# Side-chain swaps in a nanobody against a RusA endonuclease

Our target is a RusA family crossover junction endodeoxyribonuclease from Eubacteriales.

Target sequence: MTIHFTVPGPPFGKQRPQHTKYGHDYTPKETRAYEEFAQKCFFAAAGSSFIPLQGALRIKIFAGYPIPKSISKKRRAAMLAGTELPTKKPDWDNIGKIICDALNGVAYKDDAQISDSTMRKRYIDGPGLVEVWISNL

Starting nanobody, numbered sequentially along the chain: QVQLQESGGGLVQPGGSLRLSCAASGSINEYSVVGWYRQAPGKQREPVAISESATDMAYAEPVKGRFTISRDNAQNKVYLQMNSLKPEDTAVYYCWLFNTVKLKESWGQGTQVTVSS

Folding the sequences together gives this model.
């Protein structure tokens, strides 16, 4: 079984916990908001009664970056064709981390179950998106 | 962040229709995602419809083909057209907005929909 869902909007990466000068750590509100949004997108696709997957899992993530508005037509065409690839933040590992953390206890009990993963970063036409596929191995 | 108020709920017989309206206190242009959720007694709040643009819409399986989400940015409203209503659709319905850039959400107050003969 493969579950596929889309998280609309620009890719977002797991932020490090913030360290205040008063010694406290906290998770930034943007990280929490994105994780909750990703969960909402998951439930819209999988159903609110979804039973977390058991066993070893594969995850595939496609991160679609918006093409910048102020670039040449030549660069825009290269980005659409996939010959110019994103080399900017958010980093691939932080994108993977926030998606996997959002799905803990939801699509699966623990992301330790993920034994196979792939990540692609590409420019796309439009405001950006992250597509996610989860399957049993 | 805008404040949201739903209207258009009520009691309806099975097979009937209702149109829910969600009025925002200000502009909704910055919210790229709109949605409707519902919560039946003793159940968790669940997604009903989520729309990412005028052409991209996701519906929960039980409501596909019966419900239609739409928005009117000029009037700052979101709608849910509910056709062929079933007793299982009985719930409090909430509208919801999400800004995918600022990562901010707003929830409505809820409106009761009861489908009973």
């Amino acid at each position: 079984m493969t579950i596929h869902f889309t998280v609309p909007g620009p890719p977002f990466g797991k932020q490090r916990p913030q360290h205040t000068k008063y010694g406290h750590d906290y998770t930034p509100k943007e990280t929490r908001a994105y994780e909750e949004f990703a969960q909402k997108c998951f439930f819209a696709a999988a159903g609110s009664s979804f039973i977390p997957l058991q066993g070893a899992l594969r995850i595939k993530i496609f991160a679609g970056y918006p093409i910048p508005k102020s670039i040449s037509k030549k660069r825009r065409a290269a980005m659409l064709a996939g010959t110019e690839l994103p080399t900017k933040k958010p980093d691939w590992d932080n994108i993977g981390k926030i998606i996997c953390d959002a799905l803990n206890g939801v699509a699966y009990k623990d992301d330790a179950q993920i034994s196979d993963s792939t990540m692609r970063k590409r420019y796309i036409d439009g405001p950006g998106l992250v597509e996610v596929w989860i399957s049993n191995l | 962040q805008v404040q949201l108020q739903e209207s258009g709920g009520g009691l309806v017989q099975p097979g009937g229709s209702l149109r829910l309206s969600c009025a925002a206190s200000g502009s909704i242009n910055e919210y790229s995602v709109v949605g409707w959720y519902r919560q039946a007694p003793g159940k968790q709040r669940e997604p009903v419809a989520i729309s990412e643009s005028a052409t991209d819409m996701a519906y929960a399986e039980p409501v596909k083909g019966r419900f239609t989400i739409s928005r009117d940015n000029a009037q700052n409203k979101v709608y849910l057209q509910m056709n062929s209503l079933k007793p299982e659709d009985t719930a409090v319905y909430y509208c919801w907005l999400f800004n995918t850039v600022k990562l901010k959400e707003s929830w409505g107050q809820g409106t009761q929909v009861t489908v009973s003969s």

Every structure and effect here is a model's prediction, untested by experiment.

## I50A/L103F

We begin with I50A/L103F, which is predicted to weaken binding. In the starting design, the binder's Ile50, in CDR2, only grazes target Lys40 and Ala44, while its Leu103, in CDR3, rests against target Phe12, Glu30 and Tyr34. The mutant has no reliable pose. A rigid ring may fit poorly where leucine sits, but either swap could be responsible.

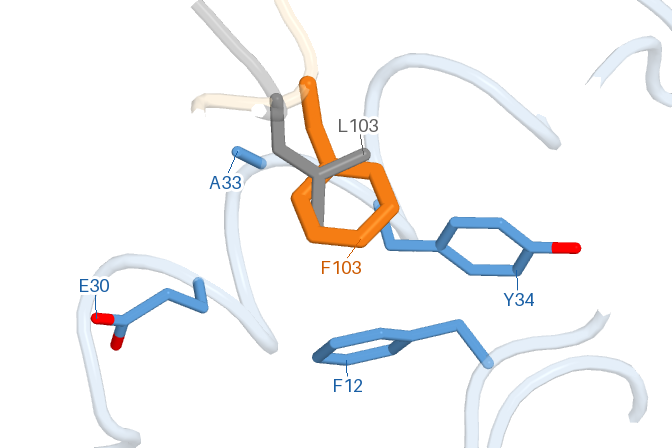
L103F beside target Phe12, Glu30, Ala33 and Tyr34, with the old side chain gray, the new one orange and the target's residues blue. Throughout, dashed lines are the polar contacts of just the one model drawn; the discussion ignores those that don't recur across predictions.

## V33L/V101A

The mutant V33L/V101A is predicted to bind much more weakly. The binder's Val33, in CDR1, lies against target Pro8 and Phe37, and its Val101, in CDR3, meets target Pro10. We get no trustworthy pose afterward. Leucine might crowd the first site, or alanine might fall short at the second.

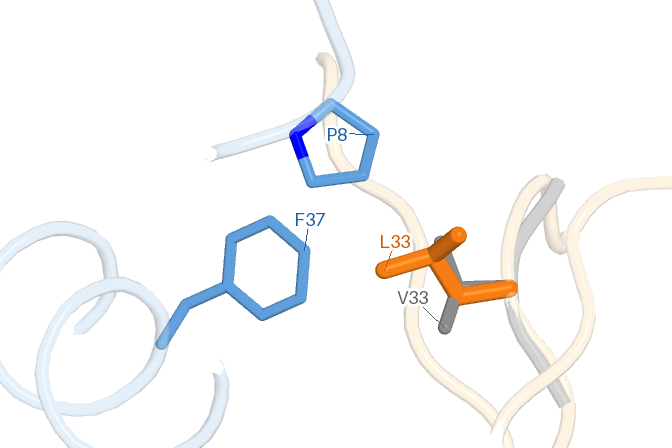
V33L, overlaid on the earlier pose, with target Pro8 and Phe37.

## I50D/Y59D

I50D/Y59D is predicted to destabilize the complex severely. Both CDR2 residues start with only glancing contacts, Ile50 with target Lys40 and Ala44, and Tyr59 with Ala44. The mutant cannot be placed with confidence. Such light contacts hardly explain the loss, though two new charges may be costly to shield from water. We keep the starting design.

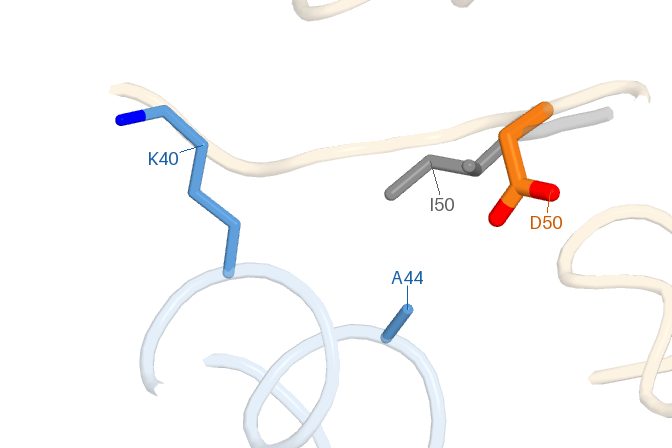
I50D, overlaid on the earlier pose, with target Lys40 and Ala44.

## T100R/L103I

Now take T100R/L103I, both in CDR3, a pair predicted to be very harmful. The binder's Thr100 nestles against target Pro8, Gly9 and Phe37, a largely nonpolar patch that may not suit a long, charged arginine. Isoleucine, meanwhile, branches closer to the backbone than Leu103 and could fit differently against target Phe12, Glu30 and Tyr34. With no dependable pose, both explanations stay open.

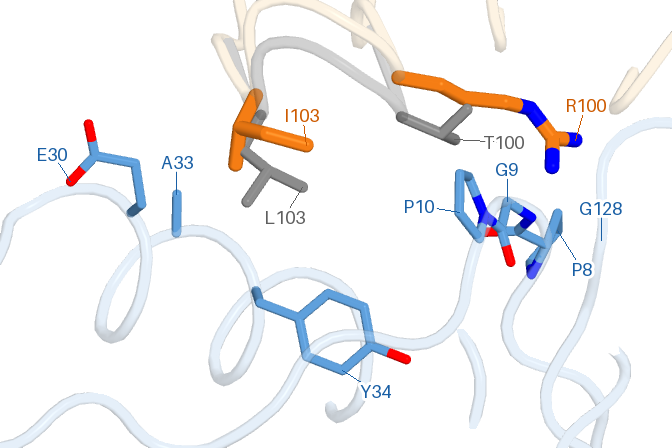
T100R/L103I, overlaid on the earlier pose, with target residues including Pro8, Gly9, Glu30 and Tyr34.

## F98H

The single swap F98H is predicted to weaken binding. The binder's Phe98, in CDR3, packs against Phe37 on a target helix, and with histidine the pose becomes uncertain. Histidine is still aromatic, but smaller and more polar, so we infer that this contact prefers a full nonpolar ring.

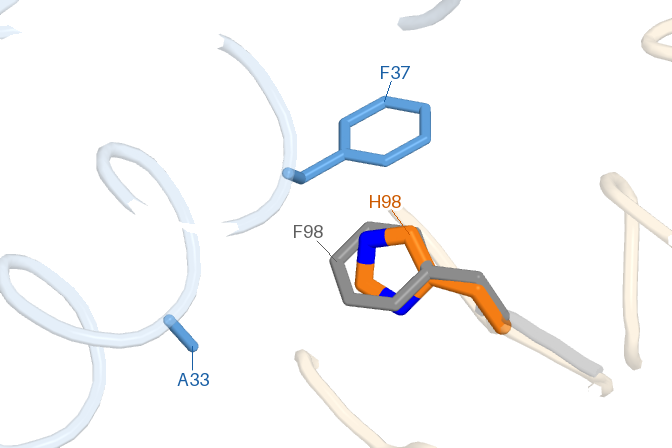
F98H, overlaid on the earlier pose, with target Ala33 and Phe37.

## A58N/V101I

With A58N/V101I, the nanobody is predicted to bind much more tightly. In CDR2, Ala58 has no consistent partner, whereas Asn58 reaches target Ala44. In CDR3, Ile101 keeps valine's contact with target Pro10, and its extra carbon may cover the proline ring better. We cannot divide the credit, and both swaps go forward as the running best.

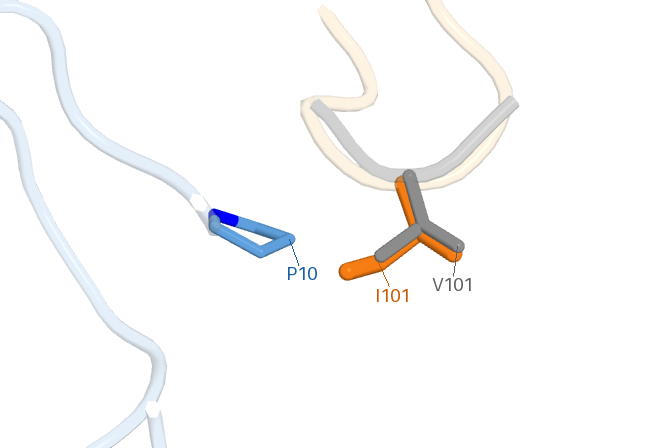
V101I beside target Pro10.

## E52D/F98I

E52D/F98I is predicted to be strongly harmful. Yet the binder's Asp52, in CDR2, still meets target Pro8, and its Ile98 still meets target Phe37. Elsewhere, binder Pro47 gains contacts with target Phe43 and Ala44, and binder Trp107 with target Lys40, while binder Thr100 loses target Gly9.

These shifts don't readily explain so large a drop. Two smaller side chains may keep their partners but fit them less snugly.

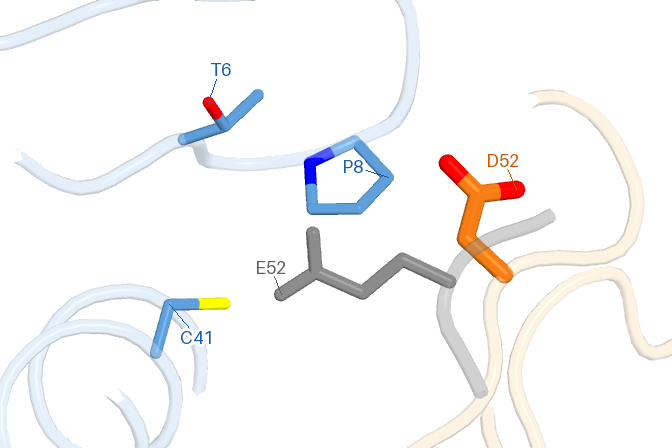
E52D with target Thr6, Pro8 and Cys41.

## I50E/T100Q

For I50E/T100Q, the prediction is much weaker binding. In the running best, the binder's Ile50 brushes target Ala44 and its Thr100 sits on target Pro8, Gly9 and Phe37. The mutant docks differently, with Glu50 hydrogen-bonding to target Trp133 and Gln100 lying against target Phe62. These long polar side chains may suit the original site poorly, and the new contacts apparently don't compensate.

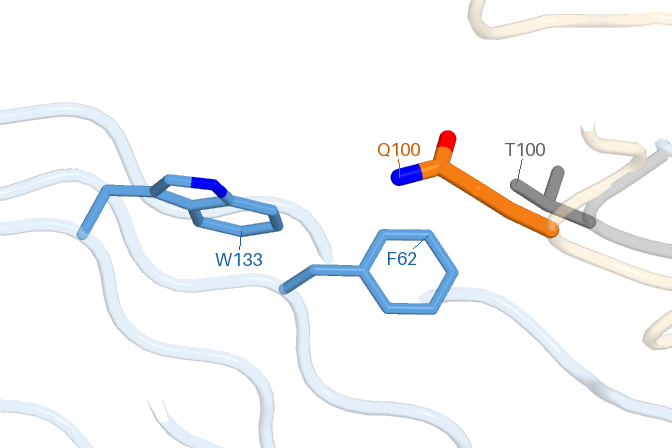
T100Q with target Phe62 and Trp133, the old binder overlaid on the new pose.

## V33L

On its own, V33L is predicted to destabilize the complex greatly. The binder's Val33 fits against target Pro8 and Phe37, and leucine leaves no convincing pose. Both are hydrophobic, so the likely problem is shape: leucine is longer and branches farther out. This swap could also account for the loss with V33L/V101A, which leaves the effect of Ala101 unknown.

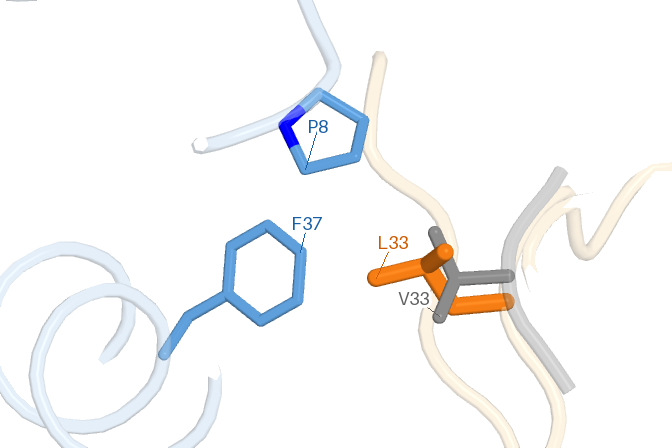
V33L beside target Pro8 and Phe37.

## V33T/T100S

The pair V33T/T100S is predicted to weaken binding sharply. Both binder positions originally touch target Pro8 and Phe37, and Thr100 also touches Gly9. The mutant has no reliable placement. Threonine trades one of valine's methyl groups for a hydroxyl, and serine drops threonine's methyl. Each swap thus strips nonpolar surface from the same patch, a plausible cause that we cannot pin on either one.

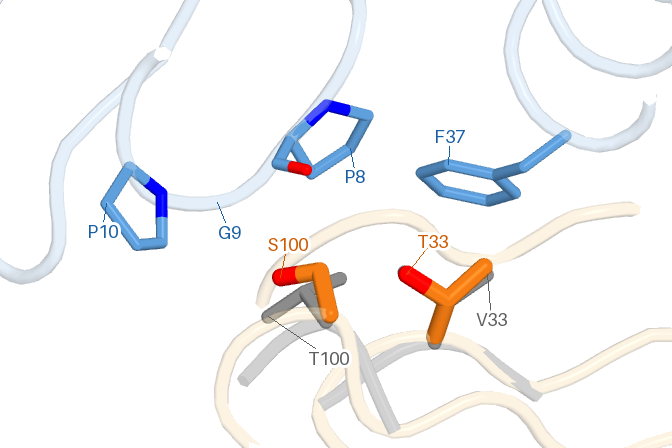
V33T/T100S, overlaid on the earlier pose, with target Pro8, Gly9, Pro10 and Phe37.

## A54E/T100I

A54E/T100I is predicted to strengthen binding. Binder position 54, in CDR2, has no lasting target contact before or after. Ile100 keeps threonine's contacts with target Pro8, Gly9 and Phe37 and adds Pro127. Binder Tyr31 also picks up target Pro127 and binder Pro47 gains target Ala44, while binder Leu103 loses target Tyr34.

Isoleucine keeps threonine's branching but replaces the hydroxyl with hydrocarbon, which should suit these prolines. That makes it the likelier contributor, though it is not tested alone. Both swaps join the running best.

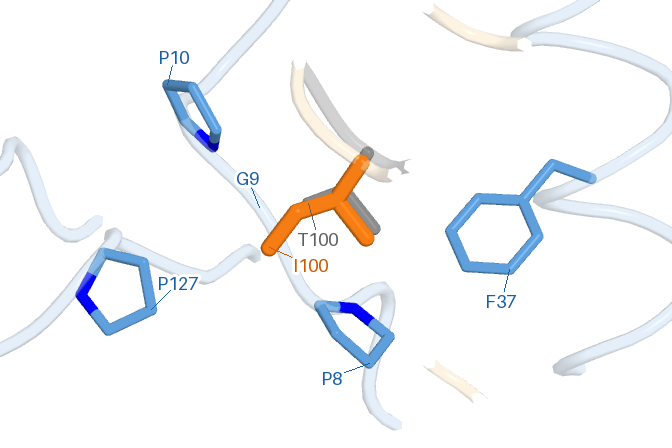
T100I with target Pro8, Gly9, Pro10, Phe37 and Pro127.

## F98L/L103F

The mutant F98L/L103F is predicted to bind far more weakly. Beforehand, the binder's Phe98 lies on target Phe37 and its Leu103 on target Phe12 and Glu30. Afterward, the pose is unresolved. Exchanging the two residues preserves overall composition, so each site probably cares about shape, or at least one does. The loss fits a preference for phenylalanine at 98, although Phe103 may contribute too.

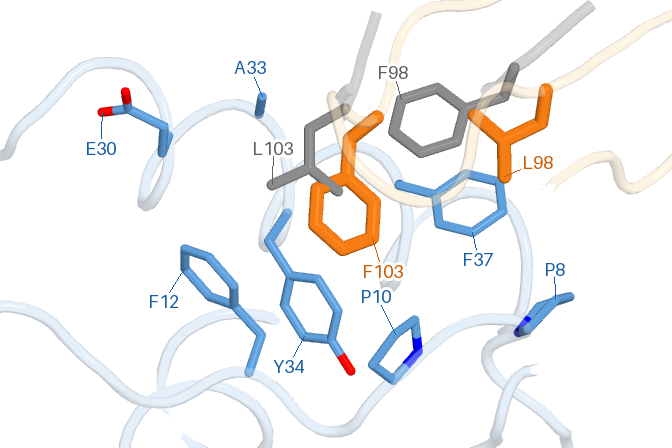
F98L/L103F with target residues including Phe12, Glu30, Tyr34 and Phe37.

## D56K

Reversing a CDR2 charge with D56K is predicted to be helpful. The binder's Asp56 has no steady partner, but Lys56 hydrogen-bonds to Thr6 on a target strand. Lysine's reach probably allows this, and its positive charge may also suit nearby target Glu131, though we see no salt bridge. The gain belongs to this one swap, and it enters the running best.

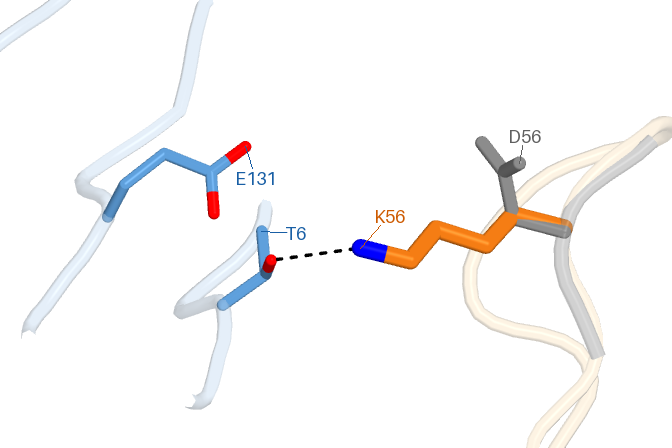
D56K with target Thr6 and Glu131.

## E30Q/Y31F

In CDR1, E30Q/Y31F is predicted to be harmless, with no clear gain. Binder residue 30 skims target Pro127 as either glutamate or glutamine, and residue 31 leans on that proline with either ring. The lost charge and hydroxyl seem to matter little here. The running best stays as it is.

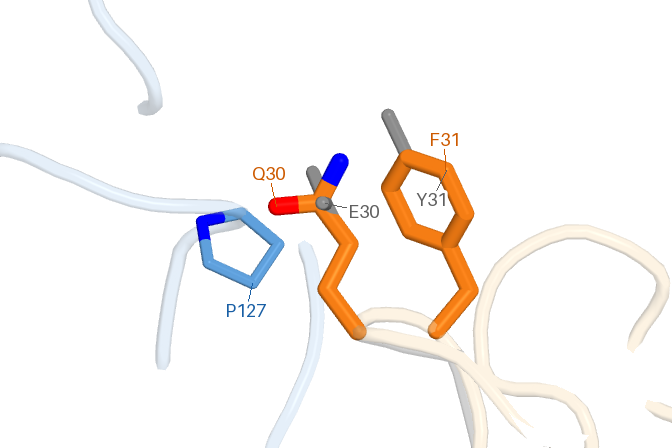
E30Q/Y31F beside target Pro127.

## I101L

I101L is predicted to leave binding about the same. The binder's Leu101 packs against target Pro10 just as Ile101 does, suggesting that this loop contact accepts either branching pattern. We keep isoleucine.

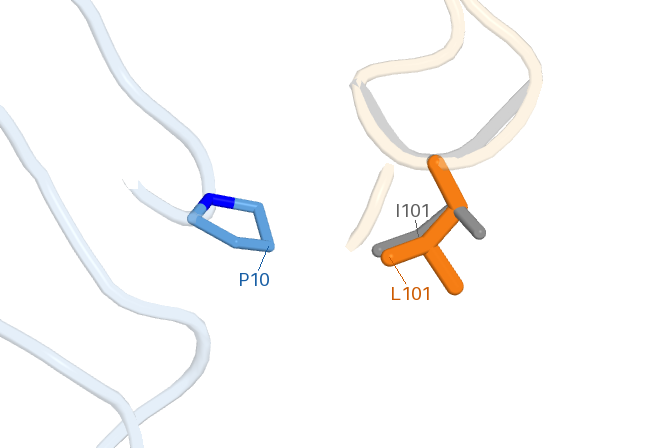
I101L beside target Pro10.

## The resulting design and what the target wants

The overall best carries A54E/D56K/A58N/T100I/V101I. It is predicted to bind much more tightly than the start, with a confidently modelled interface.

Final sequence: QVQLQESGGGLVQPGGSLRLSCAASGSINEYSVVGWYRQAPGKQREPVAISESETKMNYAEPVKGRFTISRDNAQNKVYLQMNSLKPEDTAVYYCWLFNIIKLKESWGQGTQVTVSS

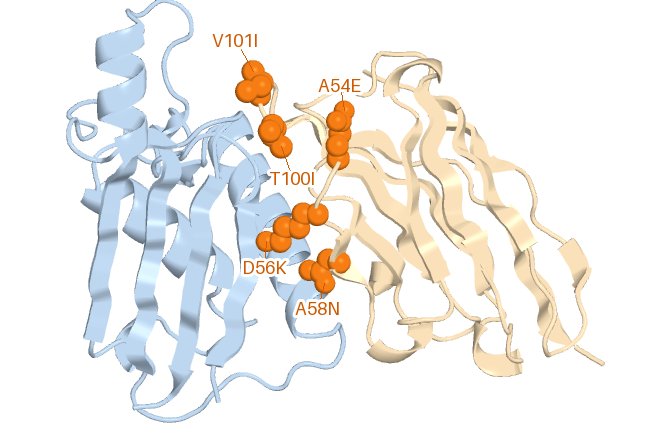
The whole final complex, with the target pale blue, the binder pale orange and side chains that differ from the start as orange spheres.

So what do the predictions favor? At the center, they favor close nonpolar packing on target Pro8, Gly9 and Phe37, supplied by a compact valine at binder position 33, phenylalanine at 98 and, probably, isoleucine at 100. Target Pro10 accepts isoleucine or leucine at 101, and Pro127 accepts tyrosine or phenylalanine at 31.

Around that core, the predictions favor lysine at binder position 56, reaching target Thr6. The design also retains binder Leu103 against target Phe12 and Glu30, Glu52 against target Pro8, and Trp96 against target Phe37 and Lys40. Binder Glu105 forms a salt bridge with that lysine, and in the framework Glu46 hydrogen-bonds to target Ser48 while Pro47 touches Ala44. Asn58 arrives with a large predicted gain but has no steady contact in the final model.

The clearest things to avoid are leucine at binder position 33 and histidine at 98. Paired swaps also caution against threonine at 33, aliphatic residues at 98, arginine, glutamine or serine at 100, and replacing Ile50 or Leu103. At the center of this site, the predictions favor side chains that match the surface in shape as well as in hydrophobicity.